User: The target is the probable septum site-determining protein MinC from Fusobacteriota, possibly just one domain of it.

Target sequence: MLKGVKEGISIEINNYNEDIKELKDKLKNKDFLGEDVDFILRRKDKKYFREIYDLVNEYGYDAYILKDEEEKEEVEEEKTLIVKKTVRSGTRIEFDGNIVIVGDVNPGSEIFADGDVYIYGRARGIIHAGRKGDITRRILALGMEVNQIRIGNIYAKGDGGLKKGVSETAYVEDGRIVLQEYKWI

Starting binder: MDEPDKELLEFLFEFFPERYGIKVPKEDAEKLVELLEEDKVDEVNKFLKEHGFGIKVFMETEN

A model of the two together, with the target as the first chain:
């Protein structure tokens, strides 16, 4: 569903197939939309952001996520587990939300989250974000030394690129896990 | 503890805006770090709700 708002055109995804079709139809009619229009996605729809961004970018438009007061009215709570300890070898932590570790994750540990995984420490073992197939999730660690990472149904295994021991973010780009060095500012 | 607090603040400052599309003013992030350091889970959740974050926090500590 598309609406005109102060910041541009608001996109609300209540029925994905119908709403994406509506967006595509509007994008094909460039004379109707104009040239200086931005598309805005609700926070609750952020899982579709990459697809929407790529789609509107194909037609020369930009997109971003809505901020401010409207978020307060439509935001669903997302669960986050904070574990303030080192995760010992042989331990499996599972949670139906995000997991934040304030400590190290030792070899032989397994972290399974439905959401994101953030490790404020040295990450070893196996880390799985987006366990139910959500490839938009991210893994961040201060020292990335994992044996395996998986985001949604996409995984990376091996010892070279996964064991640099630096601060890195892992995310899915073009169906592959990409590791990007993270600089603390 | 003071130096780790600063790094945790910067981590949370990147965590909330990048992942959830929310900009967190530095003063709000500092308060959130203080509450997290004191294990005040209910106050953390109240803070998050009052500032429009759609996040509910659960904590495990080594005790």
């Amino acid at each position: 569903m598309l609406k005109g708002v102060k910041e541009g055109i608001s996109i609300e995804i209540n029925n994905y197939n119908e709403d994406i079709k509506e967006l595509k139809d509007k994008l094909k009619n460039k004379d109707f939309l104009g040239e200086d229009v931005d598309f805005i996605l609700r926070r609750k729809d952020k899982k579709y952001f990459r697809e929407i961004y790529d789609l509107v970018n194909e037609y020369g438009y930009d997109a971003y996520i809505l901020k401010d007061e409207e978020e307060k009215e439509e935001v669903e709570e997302e669960k986050t587990l904070i574990v303030k300890k080192t995760v010992r070898s042989g331990t499996r932590i599972e949670f139906d939300g995000n997991i934040v570790i304030v400590g190290d994750v030792n070899p032989g540990s397994e972290i399974f989250a439905d959401g994101d995984v953030y490790i404020y420490g040295r990450a070893r073992g196996i880390i799985h974000a987006g366990r139910k197939g959500d490839i938009t999730r991210r893994i961040l660690a201060l020292g990335m030394e994992v044996n395996q990472i998986r985001i949604g149904n996409i995984y990376a295994k091996g010892d070279g690129g996964l064991k640099k021991g630096v601060s890195e973010t892992a995310y899915v780009e073009d169906g592959r896990i990409v590791l990007q060095e993270y600089k603390w500012i | 503890m003071d130096e780790p607090d600063k790094e945790l603040l910067e981590f949370l400052f990147e965590f909330f805006p990048e992942r959830y599309g929310i900009k967190v003013p530095k003063e709000d992030a500092e308060k959130l770090v203080e509450l997290l350091e004191e294990d005040k889970v209910d106050e953390v959740n109240k803070f998050l709700k009052e500032h429009g974050f759609g996040i509910k926090v659960f904590m495990e500590t080594e005790n």

How does this minibinder sit?

Advisor: All structures and outcomes here come from computed models of the complex, not measurements. The binder's strand pairs backbone to backbone with the target's Glu78, Thr80, Ile82 and Lys84. Its first helix lies against the target's Val100, Tyr118, Tyr120 and Trp184.

User: Take the binder swaps L8M, E18D and L36M. Helical Leu8, Glu18 and Leu36 contact target Tyr120, Arg138 and Ile82/Lys84, respectively. Do they leave binding unchanged?

Advisor: Yes, essentially unchanged in the prediction, so the starting design remains the baseline. Shorter Asp18 loses the Arg138 salt bridge, suggesting it is dispensable. Met8 only grazes target Val102, while Met36 keeps Ile82.

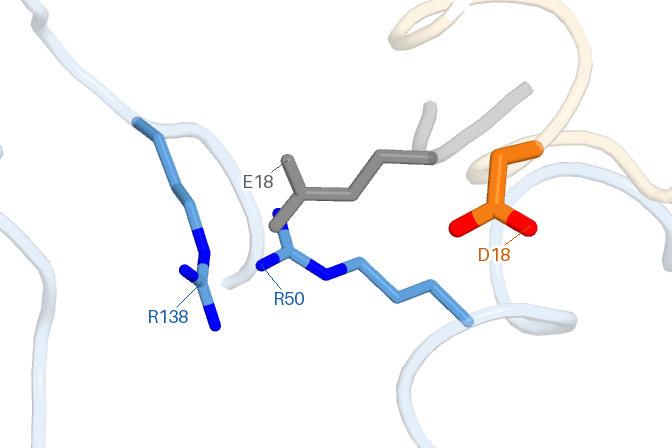
E18D near target Arg50 and Arg138, with the old side chain gray, the new one orange and target residues blue. Dashes in these pictures mark polar contacts in a single prediction; the text counts only contacts that most of the models share.

User: Arg19 salt-bridges target Asp116, and the strand's Ile55 brushes target Glu78 and Thr80. Would R19K with I55M be a gain or a loss?

Advisor: Neither is predicted. Lys19 keeps the positive charge and the bridge, and Met55 stays peripheral.

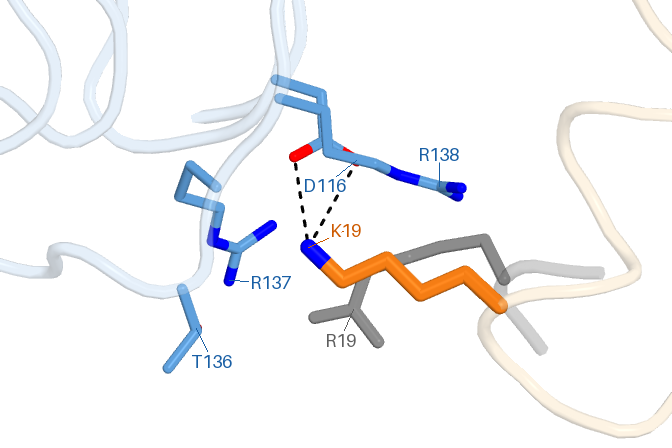
R19K near target Asp116 and Arg137, with the old binder overlaid on the new pose.

User: Estimate whether F15Y, I22F and I55Y improve, impair or maintain binding. Phe15 rests on target Tyr118, loop residue Ile22 has no lasting contact, and Ile55 has little.

Advisor: They likely maintain it. Tyr15 loses Tyr118 and the other new rings only skim the target, though added packing by binder Leu8 and Phe16 may compensate.

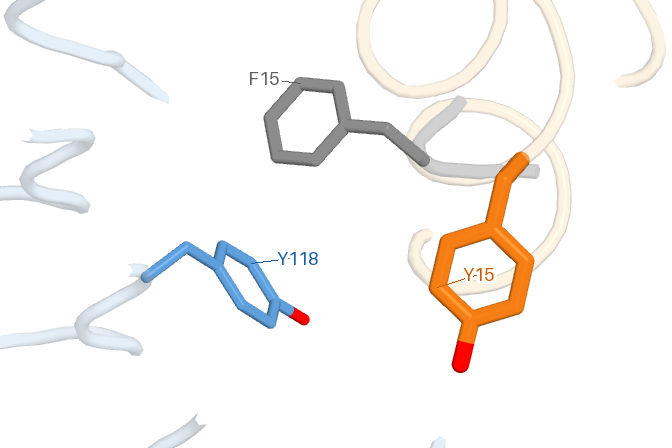
F15Y beside target Tyr118, with the old binder overlaid on the new pose.

User: Glu7 hydrogen-bonds to target Tyr120, and the strand's Phe58 lies against target Lys79, Leu81 and Phe95. Does the E7I, F58L candidate hold on as well as before?

Advisor: No, it is predicted to hold less well, and the baseline stays. No reliable pose emerges. Leucine may cover that greasy patch less fully than a flat ring, though E7I could contribute.

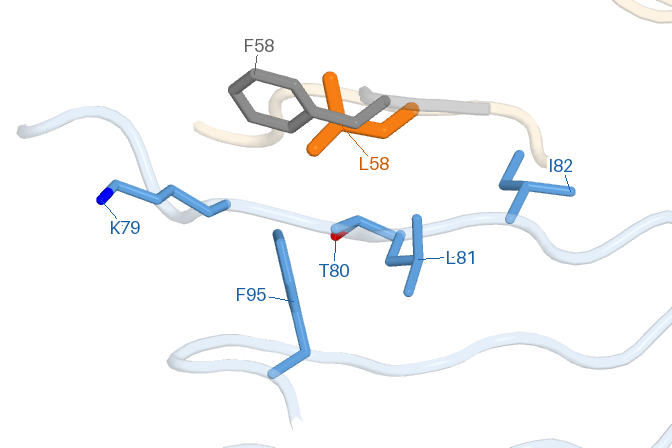
F58L, overlaid on the earlier pose, near target Lys79, Leu81 and Phe95.

User: Hypothetically, would Y20E, F58M and E60V make binding worse or better? Besides Phe58's patch, Tyr20 touches target Lys46, Glu78 and Asn98, and the strand's Glu60 touches target Leu81.

Advisor: Worse, by prediction, with no trustworthy pose, so none is kept. Losing the ring at 58 is again suspect, but Glu20 might also repel target Glu78.

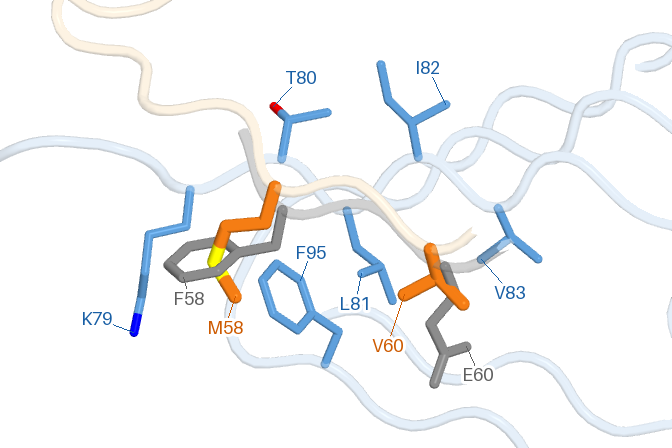
F58M and E60V near target Leu81, Val83 and Phe95.

User: Phe11 nestles among target Val100, Tyr118, Leu140 and Trp184, while His51, in the third helix, has no stable partner. Do F11L and H51R leave binding unchanged?

Advisor: Yes, about the same in the model. Leu11 retains only Trp184, and Arg51 grazes target Lys67. Phe11 apparently matters less than its contacts suggest.

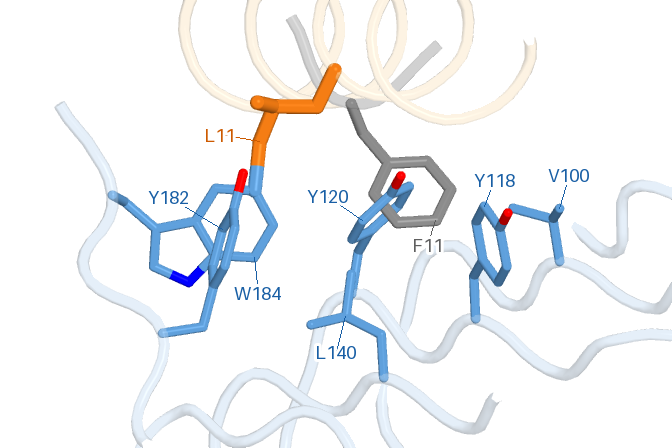
F11L near target Val100, Tyr118 and Trp184.

User: Would E18D, E50R and F58H be a gain or a loss? Glu18 bridges target Arg138, helical Glu50 makes no steady contact, and Phe58 covers target Leu81 and Phe95.

Advisor: A predicted loss, without a dependable pose, so the baseline stands. E18D was tolerated earlier, so the smaller, polar histidine on a hydrophobic patch is the likelier cause, although E50R isn't excluded.

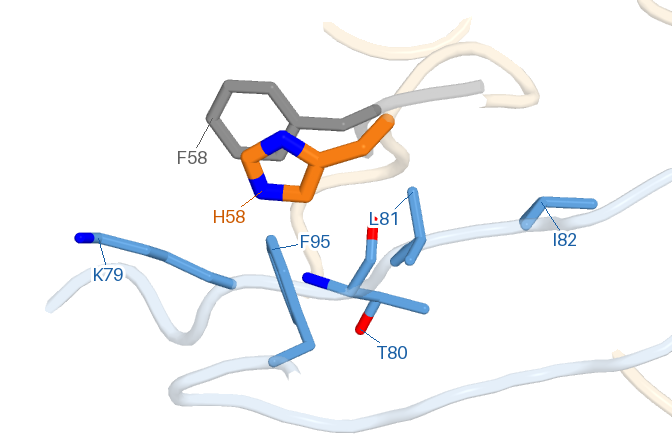
F58H, overlaid on the earlier pose, near target Leu81 and Phe95.

User: Estimate the effect of F11W, in that hydrophobic cluster, with E62A, where the binder's tail touches target Lys85.

Advisor: Binding is likely maintained. Trp11 lies against target Tyr120 and Trp184, and Ala62 still reaches Lys85. Extra bulk seems to buy nothing.

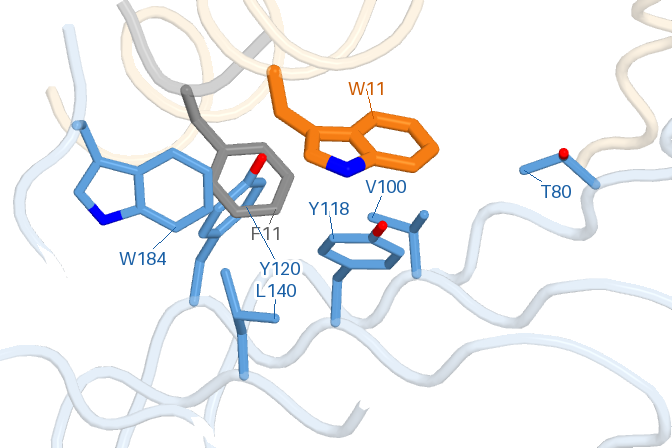
F11W near target Tyr120 and Trp184.

User: With L8N and F58Y, does the candidate hold on as well? Leu8 leans on target Tyr120, and Phe58 on target Lys79, Leu81 and Phe95.

Advisor: Yes, just as well, the model says. Tyr58 preserves those contacts and the strand pairing, consistent with a need for a six-membered aromatic ring. Asn8 loses contact, but binder Leu12 picks up Tyr120.

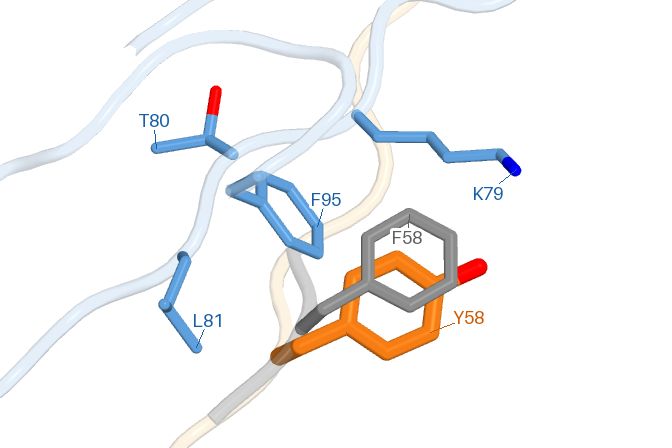
F58Y against target Lys79, Leu81 and Phe95.

User: Would E7P, E10P and E60T make it worse or better? Glu7 bonds to target Tyr120, Glu10 skims target Trp184 and Ile185, and Glu60 touches target Leu81.

Advisor: Neither, as predicted, although the pose shifts. Neither proline holds a contact, so Glu7's hydrogen bond looks optional. Thr60 keeps the backbone pairing and meets target Val83.

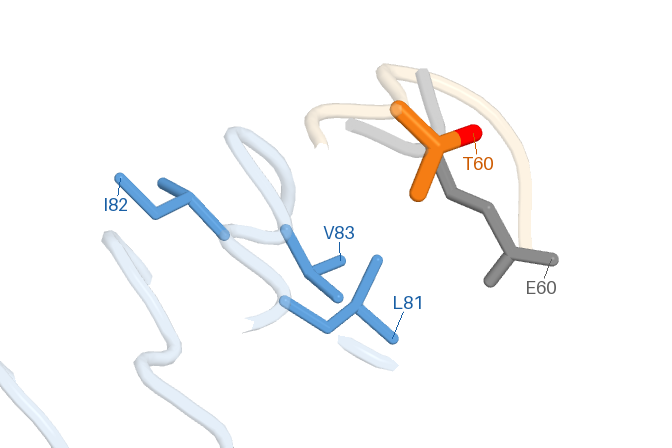
E60T near target Leu81, Ile82 and Val83.

User: Do F11A and G54A leave binding unchanged? Phe11 sits in its cluster, and loop residue Gly54 pairs with target Glu78's backbone.

Advisor: Yes, the prediction hardly moves. Ala11 still touches target Trp184, again suggesting size matters little here. Ala54 keeps the pairing and adds target Val75.

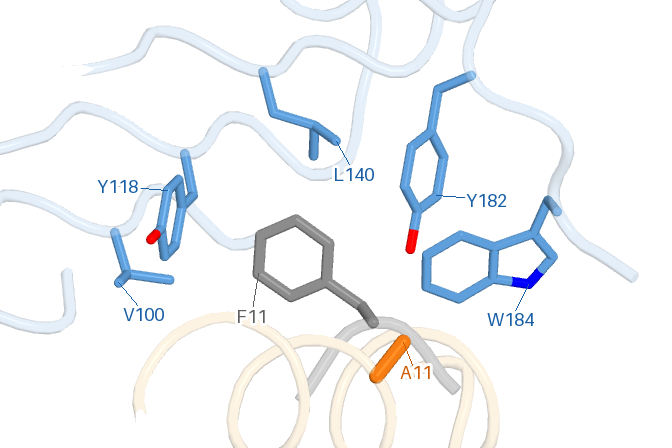
F11A near target Val100, Tyr118 and Trp184.

User: Gly21, in a loop, grazes target Ile65. The strand's Lys56 rests on target Glu77 and pairs with Glu78 and Thr80. Are G21H and K56H a gain or a loss?

Advisor: Neither is expected, so the baseline is still the starting design. His21 gains target Phe49 and a backbone bond to Ile65. His56 loses Glu77 but keeps the pairing, which probably matters more.

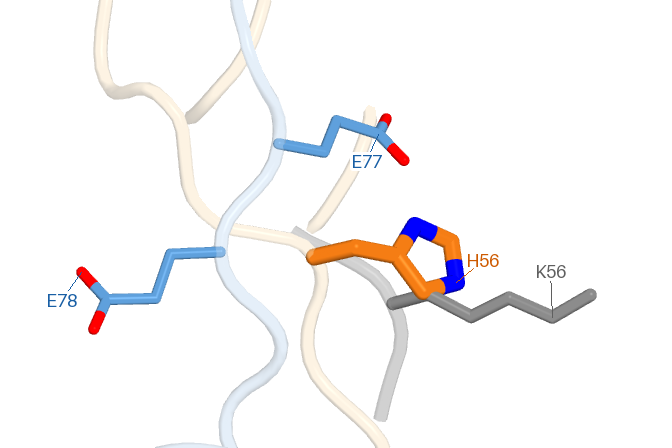
K56H near target Glu77 and Glu78.

User: Estimate the effect of I55M with E60I. Ile55 brushes target Glu78 and Thr80, and Glu60 lies on target Leu81.

Advisor: Binding likely improves, and this becomes the baseline. Ile60 covers both Leu81 and Val83 while keeping the strand pairing. A branched hydrophobic residue plausibly suits that surface better than a charge. I55M appeared in a neutral candidate, which points toward E60I without isolating it. Binder Leu12 and Phe16 also gain packing.

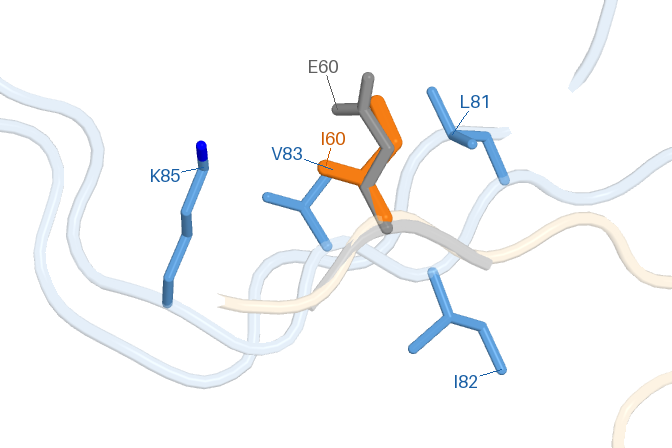
E60I against target Leu81 and Val83.

User: Phe11 now touches target Tyr118, Tyr120, Leu140, Tyr182 and Trp184, and Phe16 touches target Asn98 and Tyr118. Does an F11H, F16K candidate hold on as well?

Advisor: No, its predicted hold is weaker, and both swaps are dropped. His11 hydrogen-bonds to Tyr120 and Tyr182, while Lys16 loses steady contact. Since position 11 tolerated other swaps, trading Phe16's ring for a charge may be the larger cost.

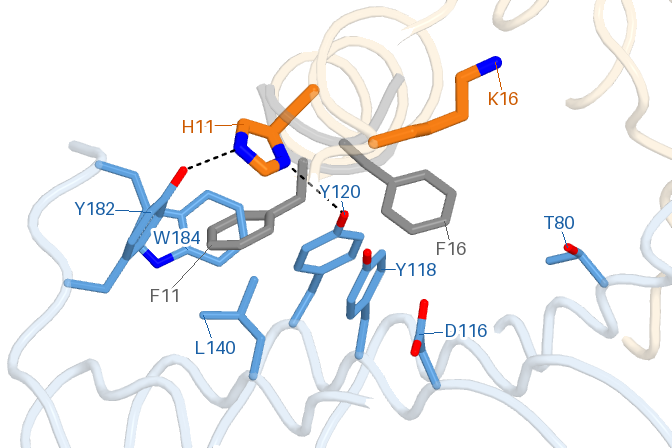
F11H and F16K near target Tyr118, Tyr120 and Trp184.

User: Would F15E and V57N make it worse or better? Phe15 now only grazes target Tyr182, and the strand's Val57 sits against target Ile82.

Advisor: Far worse in the prediction, with no credible pose, so the baseline stays. Asparagine may disrupt the strand's hydrophobic packing, and glutamate may unsettle the helix face. Their effects can't be separated.

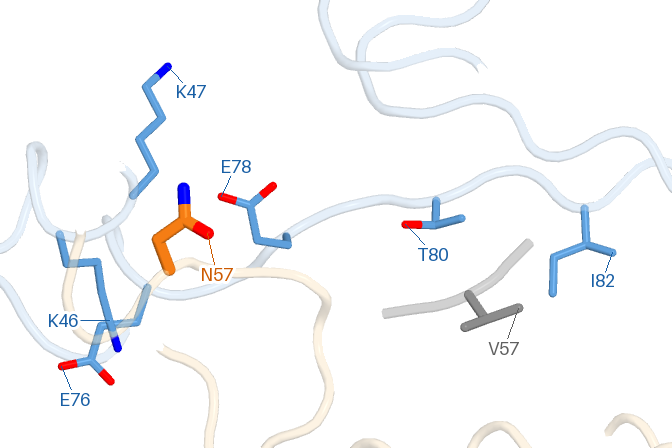
V57N, overlaid on the earlier pose, near target Thr80 and Ile82.

User: Do L8F, Y20Q and K56H leave binding unchanged? Leu8 touches target Val102 and Tyr120, Tyr20 hydrogen-bonds to target Asp116 and Arg137, and Lys56 rests on target Glu77.

Advisor: No, predicted binding goes up, and all three enter the baseline. Phe8 spreads across target Val100, Tyr118, Tyr120 and Trp184, Gln20 touches target Lys46, and His56 keeps the backbone pairing. A larger ring filling an aromatic patch is a plausible reason, though no swap is isolated.

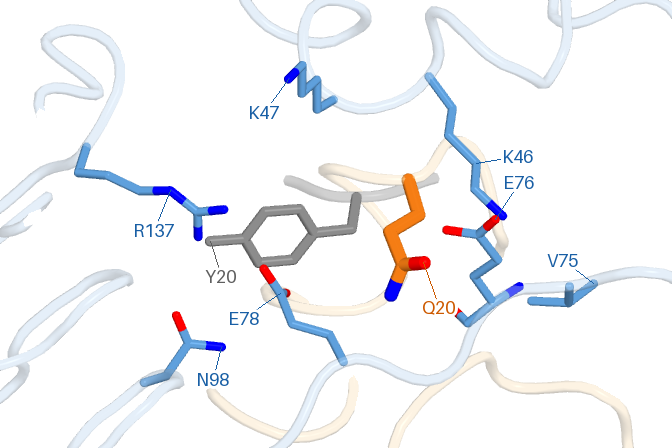
Y20Q near target Lys46, Glu78 and Arg137.

User: Glu18 now salt-bridges target Arg50, and the strand's Met59 touches target Ile82 and Lys84. Would E18S with M59L be a gain or a loss?

Advisor: A predicted gain, and both are kept. Leu59 retains the same partners. Ser18 gives up the bridge and meets target Tyr53, as do binder Phe15 and Arg19. The smaller side chain may let the helix settle there, but either swap could be responsible.

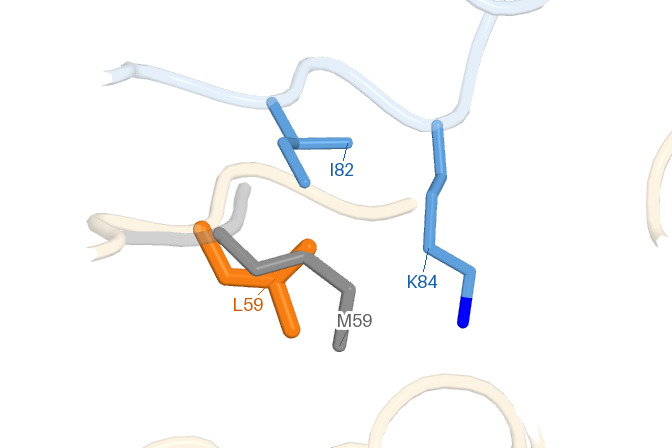
M59L beside target Ile82 and Lys84.

User: Which design comes out best?

Advisor: That last candidate, carrying L8F, E18S, Y20Q, I55M, K56H, M59L and I60 from the E60I swap. It is predicted to bind far better than the start, with a confidently modelled interface.

Final sequence: MDEPDKEFLEFLFEFFPSRQGIKVPKEDAEKLVELLEEDKVDEVNKFLKEHGFGMHVFLITEN

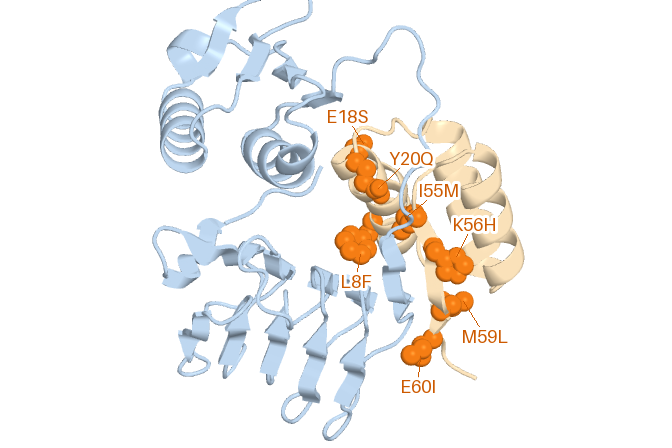
The final complex, with the target pale blue, the binder pale orange and changed side chains as orange spheres.

User: So what does this target want?

Advisor: The predictions favor a strand paired along target residues 78 to 84, with hydrophobic side chains: Val57 and Leu59 on target Ile82, phenylalanine or tyrosine at 58 against Leu81 and Phe95, and Ile60 over Leu81 and Val83. On the helix, they favor Phe8, Leu12 and Phe16 covering the target's patch around Val100 and Tyr118, with a small residue at 18 near target Tyr53. Binder position 11 is fairly forgiving, and the salt bridge from 18 appears expendable.

They disfavor leucine, methionine or histidine at binder position 58, asparagine at 57, and charges at 15 or 16, though each of those warnings comes from combined swaps.